# Nanobody substitutions against phosphoribosyl-ATP pyrophosphohydrolase

The target is phosphoribosyl-ATP pyrophosphohydrolase from Alphaproteobacteria.

Target sequence: MTRTLADLTALVATVSDMYEAETGVRRDDDWYALKMQEELGELIAEHLRLTGRGRRKNLSDSEIRDARSDEAADLLAFLLLYARRNGIDLDAALEQKWFSYLRPASESG

Starting nanobody, numbered sequentially along the chain: DVQLVESGGGLVQPGGSLRLSCAASGFTSDRTFLGWFRQAPGKEREFIGAINVRNDKTFYAVSEKGRFTISRDNSKNTLYLQMNSLRPEDTAVYYCAAMKFRPGHYGLYVYWGQGTLVTVSS

All structures and effects on binding described here are computed predictions, not measurements.

## Aromatic residues of CDR1 and CDR3

Q: What does methionine in place of the binder's Phe101 do?

A: Predicted binding is about the same, so the starting design remains the current lead. In CDR3, the phenylalanine rests against target Val15, Met18 and Tyr19, whereas methionine meets Tyr19 and Glu22. Binder Arg31 lets go of that glutamate, and binder Asn52 gains a hydrogen bond to it.

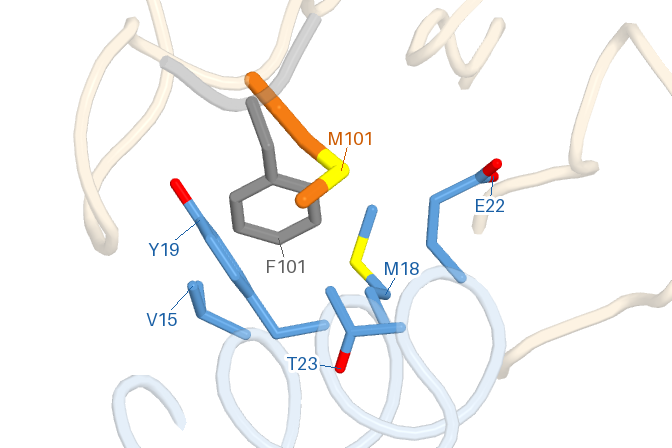
Methionine (orange) in place of Phe101 (gray), with target Val15, Met18, Tyr19 and Glu22 in blue. Here and below, any dashes link polar atoms that lie close in one sampled model; the discussion ignores those that don't recur across predictions.

Q: What about phenylalanine in place of the binder's Tyr106?

A: Expected affinity hardly changes, and the mutant is set aside. Both rings reach from CDR3 to target Tyr19 and Phe78, but phenylalanine loses the contact and hydrogen bond with target Lys35. The hydroxyl therefore seems dispensable, although a new bond from binder Asn52 to target Glu22 may compensate.

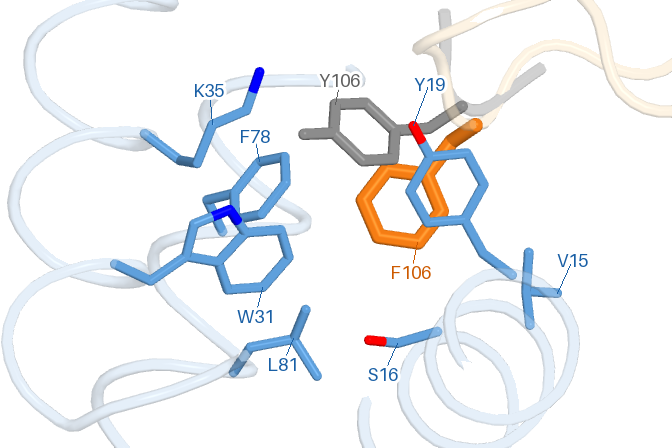
Phenylalanine in place of Tyr106, with target Tyr19, Lys35 and Phe78.

Q: How does tryptophan in place of the binder's Phe33 fare?

A: It is level with the current lead by the score and is not kept. This CDR1 phenylalanine lies against target Met18 and Glu22. Tryptophan retains Met18, reaches Ala21 and hydrogen-bonds to Glu22, apparently an even trade.

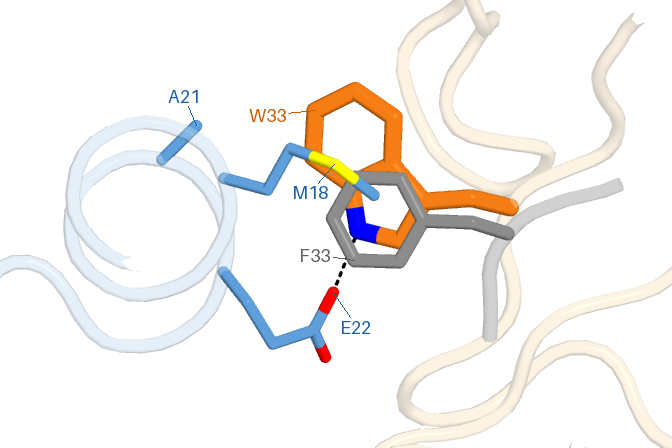
Tryptophan in place of Phe33, with target Met18, Ala21 and Glu22.

Q: What happens with asparagine in place of the binder's Phe101?

A: The substitution is predicted to weaken binding. The mutant cannot be placed reliably on the target, so its contacts are unknown. Since methionine is tolerated here, target Val15, Met18 and Tyr19 probably favor a sizeable nonpolar partner over a short amide.

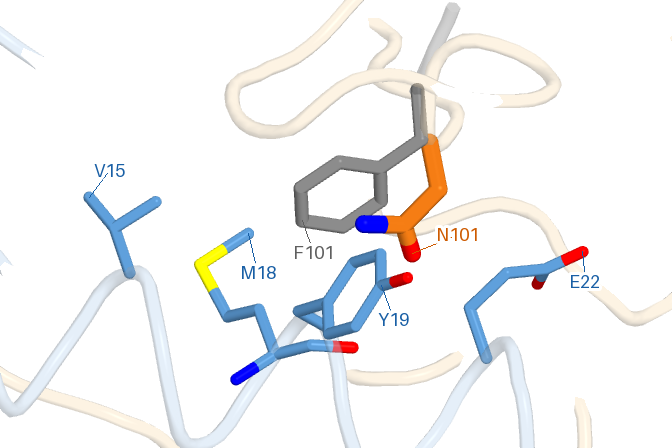
Asparagine in place of Phe101, with target Val15, Met18, Tyr19 and Glu22.

Q: And valine in place of the binder's Phe33?

A: Valine is expected to reduce affinity, and no dependable bound structure emerges. Phenylalanine and tryptophan both reach target Met18 and Glu22, which suggests that valine, though hydrophobic, is too short.

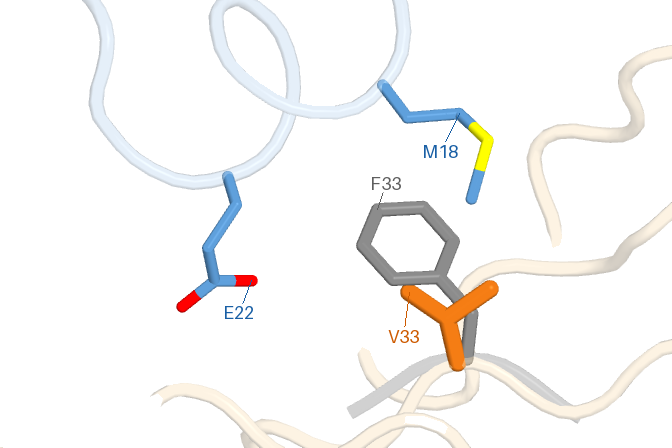
Valine in place of Phe33, laid onto the earlier design's pose, with target Met18 and Glu22.

## CDR3 and the margins of the interface

Q: What does phenylalanine in place of the binder's Leu108 do?

A: It is predicted to strengthen binding, and this mutant becomes the current lead. The CDR3 leucine only grazes target Val15, while phenylalanine settles against Val15 and Met18. The larger ring probably shields more of this nonpolar helix face from water.

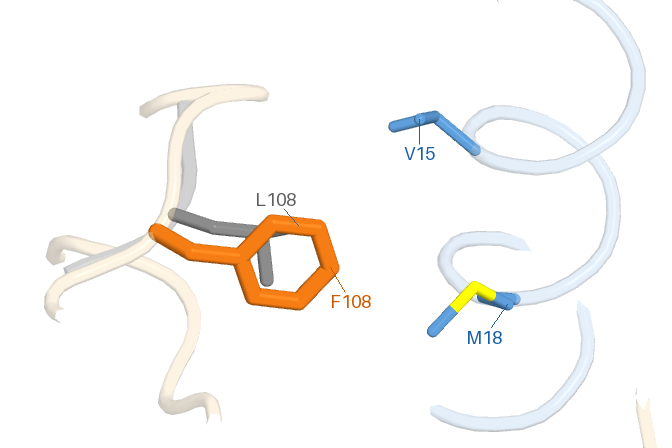
Phenylalanine in place of Leu108, with target Val15 and Met18.

Q: How does glutamine in place of the binder's Ser29 compare?

A: Predicted affinity stays much the same, so serine remains. Neither side chain makes lasting contact with the target, consistent with a CDR1 position where one polar residue serves as well as another.

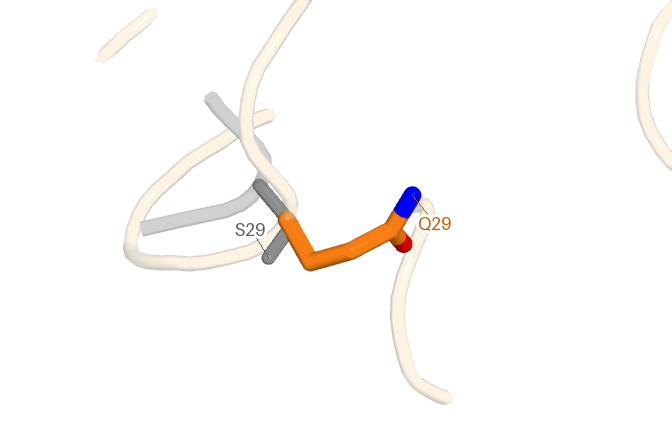
Glutamine in place of Ser29, with no target residue close enough to draw.

Q: What follows from threonine in place of the binder's Tyr106?

A: This is predicted to destabilize the complex. Tyrosine lies against target Tyr19 and Phe78 and hydrogen-bonds to Lys35. The mutant's placement is uncertain, but a small, branched side chain seems unlikely to span that space.

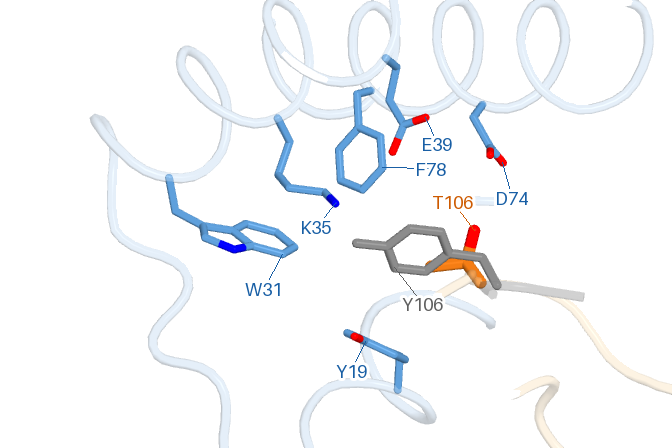
Threonine in place of Tyr106, with target Tyr19, Lys35 and Phe78.

Q: And tryptophan in place of the binder's Tyr106?

A: The mutant is inferior to the current lead by the score. Tryptophan keeps target Tyr19 and Phe78 and adds Ser16, but loses the Lys35 hydrogen bond, while binder Phe101 slips off target Val15. Because phenylalanine manages without that bond, excess bulk is the likelier cause.

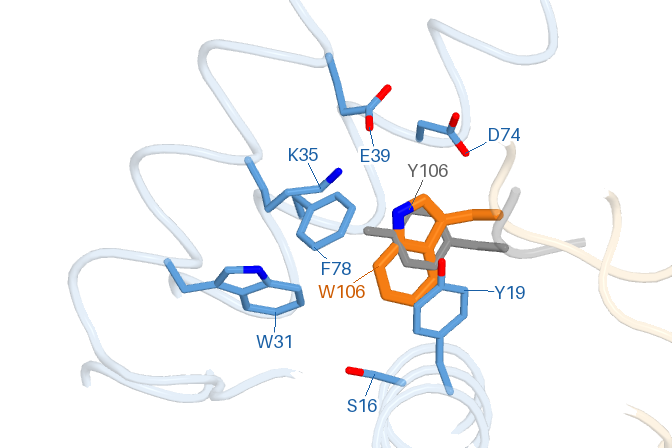
Tryptophan in place of Tyr106, with target Ser16, Tyr19, Lys35 and Phe78.

Q: What is the effect of arginine in place of the binder's Lys57?

A: Computed binding is essentially unchanged, and lysine stays. In CDR2, lysine just brushes target Ala21, whereas arginine rests on it and forms a salt bridge with target Glu20. Charge pairs near water often yield little net benefit, which may apply here.

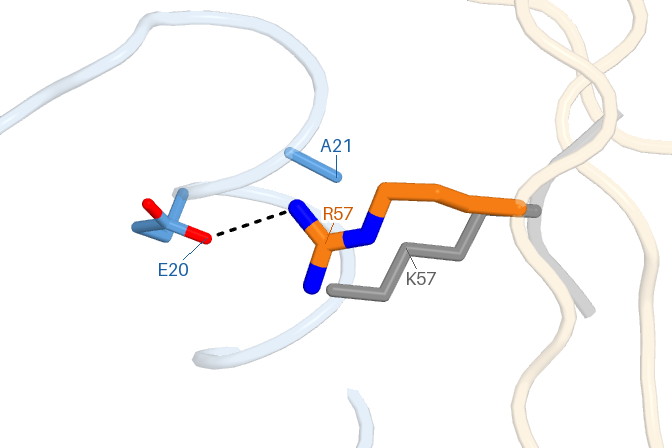
Arginine in place of Lys57, with target Glu20 and Ala21.

Q: How does isoleucine in place of the binder's Thr28 fare?

A: It is expected to enhance affinity and joins Phe108 in the current lead. Neither side chain at this CDR1 position steadily touches the target. Binder Phe33 and Phe101 gain contact with target Glu22, while binder Arg31 loses its backbone hydrogen bond there. These shifts do not clearly explain the gain.

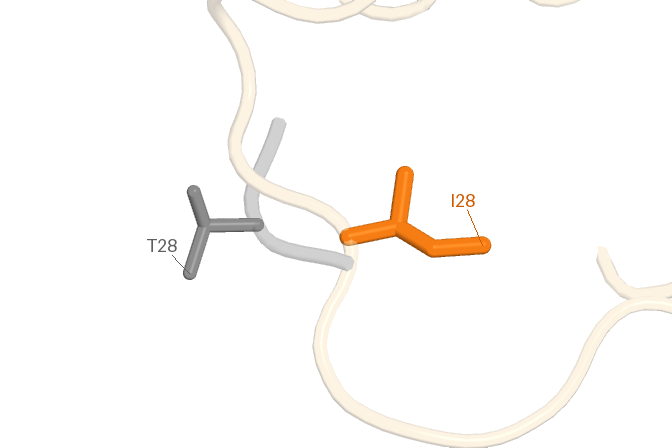
Isoleucine in place of Thr28, with the old binder laid onto the new pose and no target residue near enough to draw.

## The loops along the target helices

Q: What happens with lysine in place of the binder's Tyr106?

A: Lysine is predicted to weaken binding greatly. In the current lead, tyrosine contacts target Tyr19, Asp74 and Phe78 and hydrogen-bonds to Lys35. The mutant has no trustworthy bound arrangement, but losing the ring and bringing a positive charge near target Lys35 could both be costly.

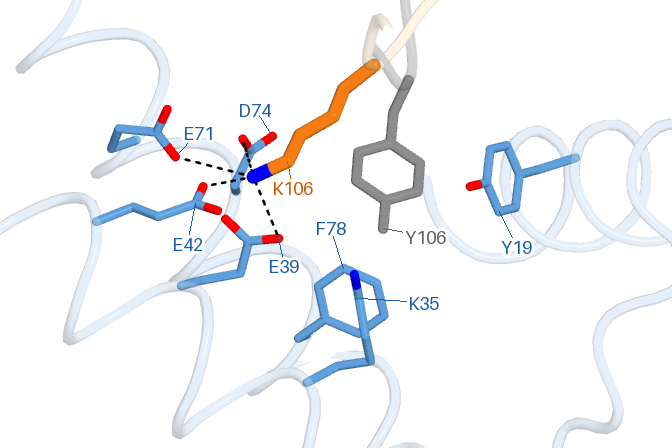
Lysine in place of Tyr106, with target Tyr19, Lys35, Glu39, Asp74 and Phe78.

Q: What about threonine in place of the binder's Arg31?

A: By the score, this mutant is inferior. The CDR1 arginine leans on target Glu22, while threonine makes no persistent contact. Among other shifts, binder Phe33 also leaves that glutamate as binder Thr32 meets it. A long, positive side chain may better suit this acidic spot.

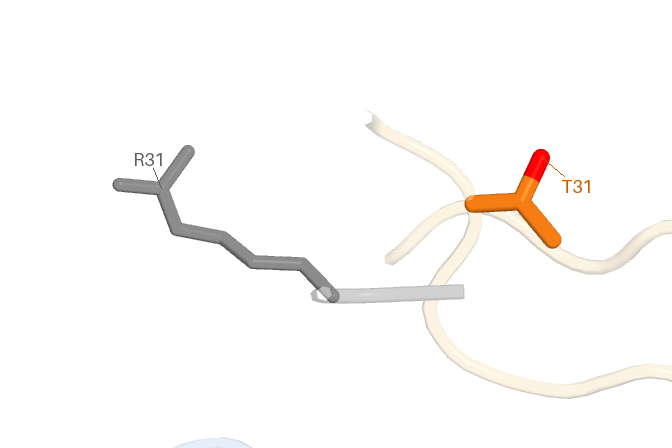
Threonine in place of Arg31, with the old binder laid onto the new pose and no target residue near enough to draw.

Q: What does proline in place of the binder's Phe108 do?

A: It is predicted to destabilize the complex. The ring's contacts with target Val15 and Met18 vanish, and binder Phe101 loses Val15 too. Binder Tyr106 gains a hydrogen bond to target Glu39, apparently too little to replace the nonpolar packing. Proline may also constrain the loop.

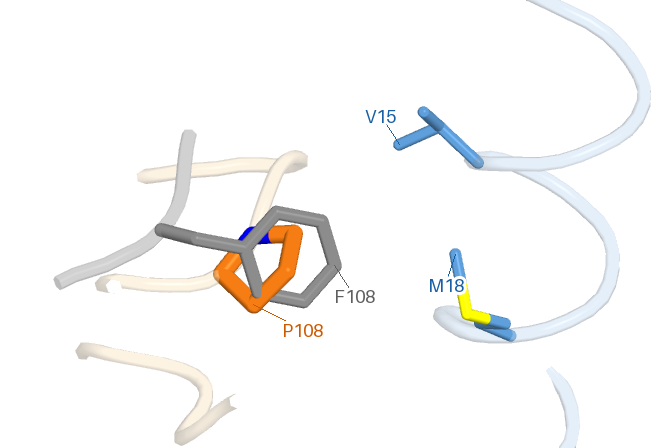
Proline in place of Phe108, with target Val15 and Met18.

Q: How does isoleucine in place of the binder's Phe59 compare?

A: Affinity is expected to be reduced. At this CDR2 position, isoleucine keeps target Asp17 and Met18 but misses Ala21. Binder Val62 and Met99 gain contacts, while binder Phe101 loses target Val15 and Met18. The flat ring may help seat the nanobody so that CDR3 fits.

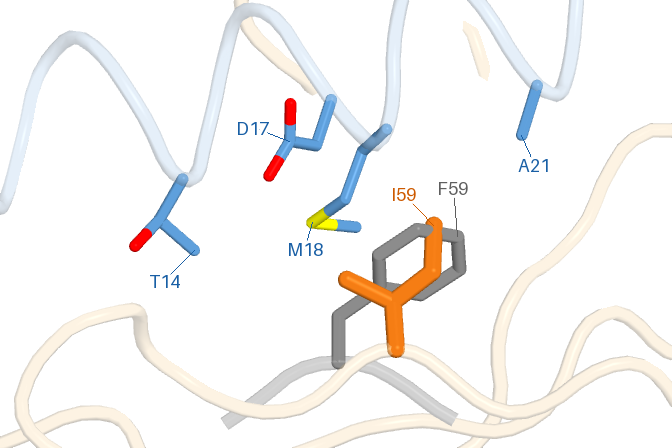
Isoleucine in place of Phe59, with target Thr14, Asp17, Met18 and Ala21.

## Around target Glu22 and Tyr19

Q: What is the effect of lysine in place of the binder's Arg54?

A: Predicted binding holds about steady, and arginine is retained. From CDR2, arginine forms a salt bridge with target Glu22 and hydrogen-bonds to its backbone. Lysine sustains neither interaction, so they seem to contribute little.

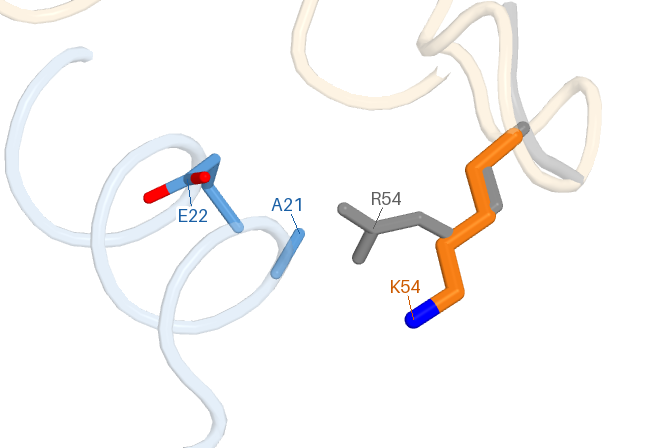
Lysine in place of Arg54, with target Ala21 and Glu22.

Q: What follows from asparagine in place of the binder's Tyr106?

A: It is expected to reduce affinity sharply. The mutant's contacts cannot be assigned with confidence, but a short amide probably cannot replace a ring lying against target Tyr19, Asp74 and Phe78. The ability to hydrogen-bond appears insufficient here.

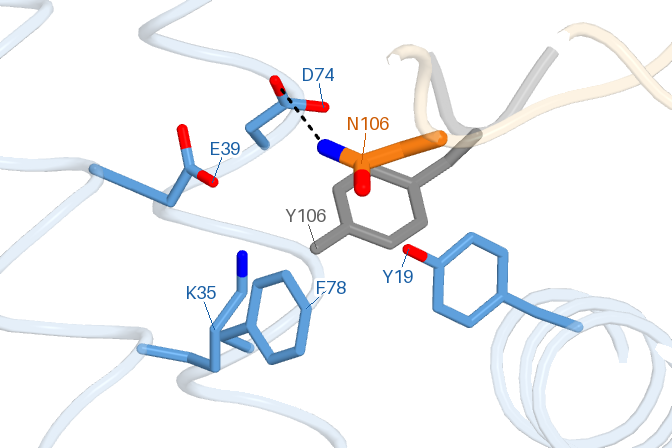
Asparagine in place of Tyr106, with target Tyr19, Lys35, Asp74 and Phe78.

Q: What happens with tyrosine in place of the binder's Asn52?

A: Tyrosine is predicted to stabilize the complex, and the mutant becomes the current lead. The CDR2 asparagine scarcely reaches target Ala21, whereas tyrosine covers Ala21 and Glu22. This added packing seems to outweigh the loss of binder Arg54's hydrogen bond to the glutamate's backbone.

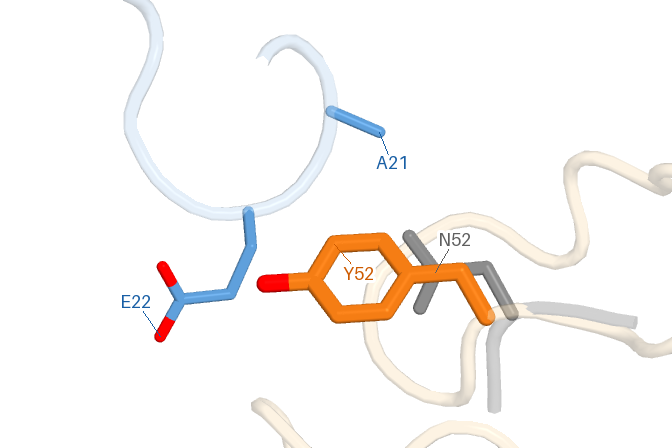
Tyrosine in place of Asn52, with target Ala21 and Glu22.

Q: How does arginine in place of the binder's Tyr106 fare?

A: It is predicted to weaken binding, so tyrosine stays. Arginine only skims target Glu71, giving up the packing against target Tyr19, Asp74 and Phe78 and the hydrogen bond to Lys35. Despite the nearby acidic residues, positive charge seems a poor substitute for the ring.

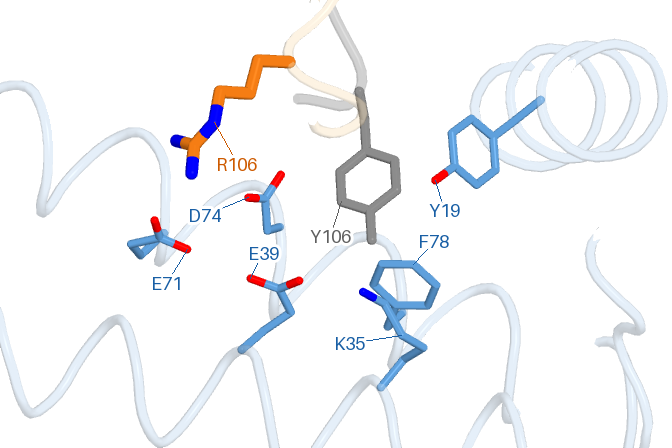
Arginine in place of Tyr106, with target Tyr19, Lys35, Glu71, Asp74 and Phe78.

## The whole interface

The best design overall carries isoleucine in place of Thr28, tyrosine in place of Asn52 and phenylalanine in place of Leu108. It is far superior to the starting nanobody by the score, and its interface is predicted with moderate confidence.

Final sequence: DVQLVESGGGLVQPGGSLRLSCAASGFISDRTFLGWFRQAPGKEREFIGAIYVRNDKTFYAVSEKGRFTISRDNSKNTLYLQMNSLRPEDTAVYYCAAMKFRPGHYGFYVYWGQGTLVTVSS

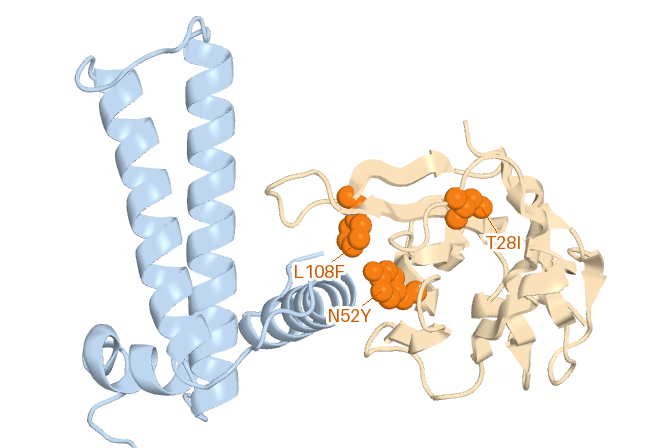
The final complex, with the target in pale blue, the binder in pale orange and the side chains that differ from the start as orange spheres.

The predictions favor a binder that covers the target helix from Val15 to Glu22 with large, mostly aromatic side chains. Binder Phe33, Phe59, Phe101 and Phe108 gather around target Met18, and binder Tyr52 extends the cover over target Ala21 and Glu22. Tryptophan is tolerated at binder position 33, as is methionine at 101.

Binder position 106, facing target Tyr19 and Phe78, favors a single six-membered ring. Tyrosine serves, and phenylalanine matches it in the starting design. Arginine is preferred to threonine at binder position 31, beside target Glu22, and isoleucine is favored at 28 for reasons the contacts leave open. Adding or removing a salt bridge at binder positions 57 and 54 makes little predicted difference.

The predictions argue against trading the binder's rings for smaller side chains: valine at 33, isoleucine at 59, asparagine at 101 or proline at 108. At 106 they disfavor bulky tryptophan and the short polar or positively charged residues, with asparagine and lysine the most costly.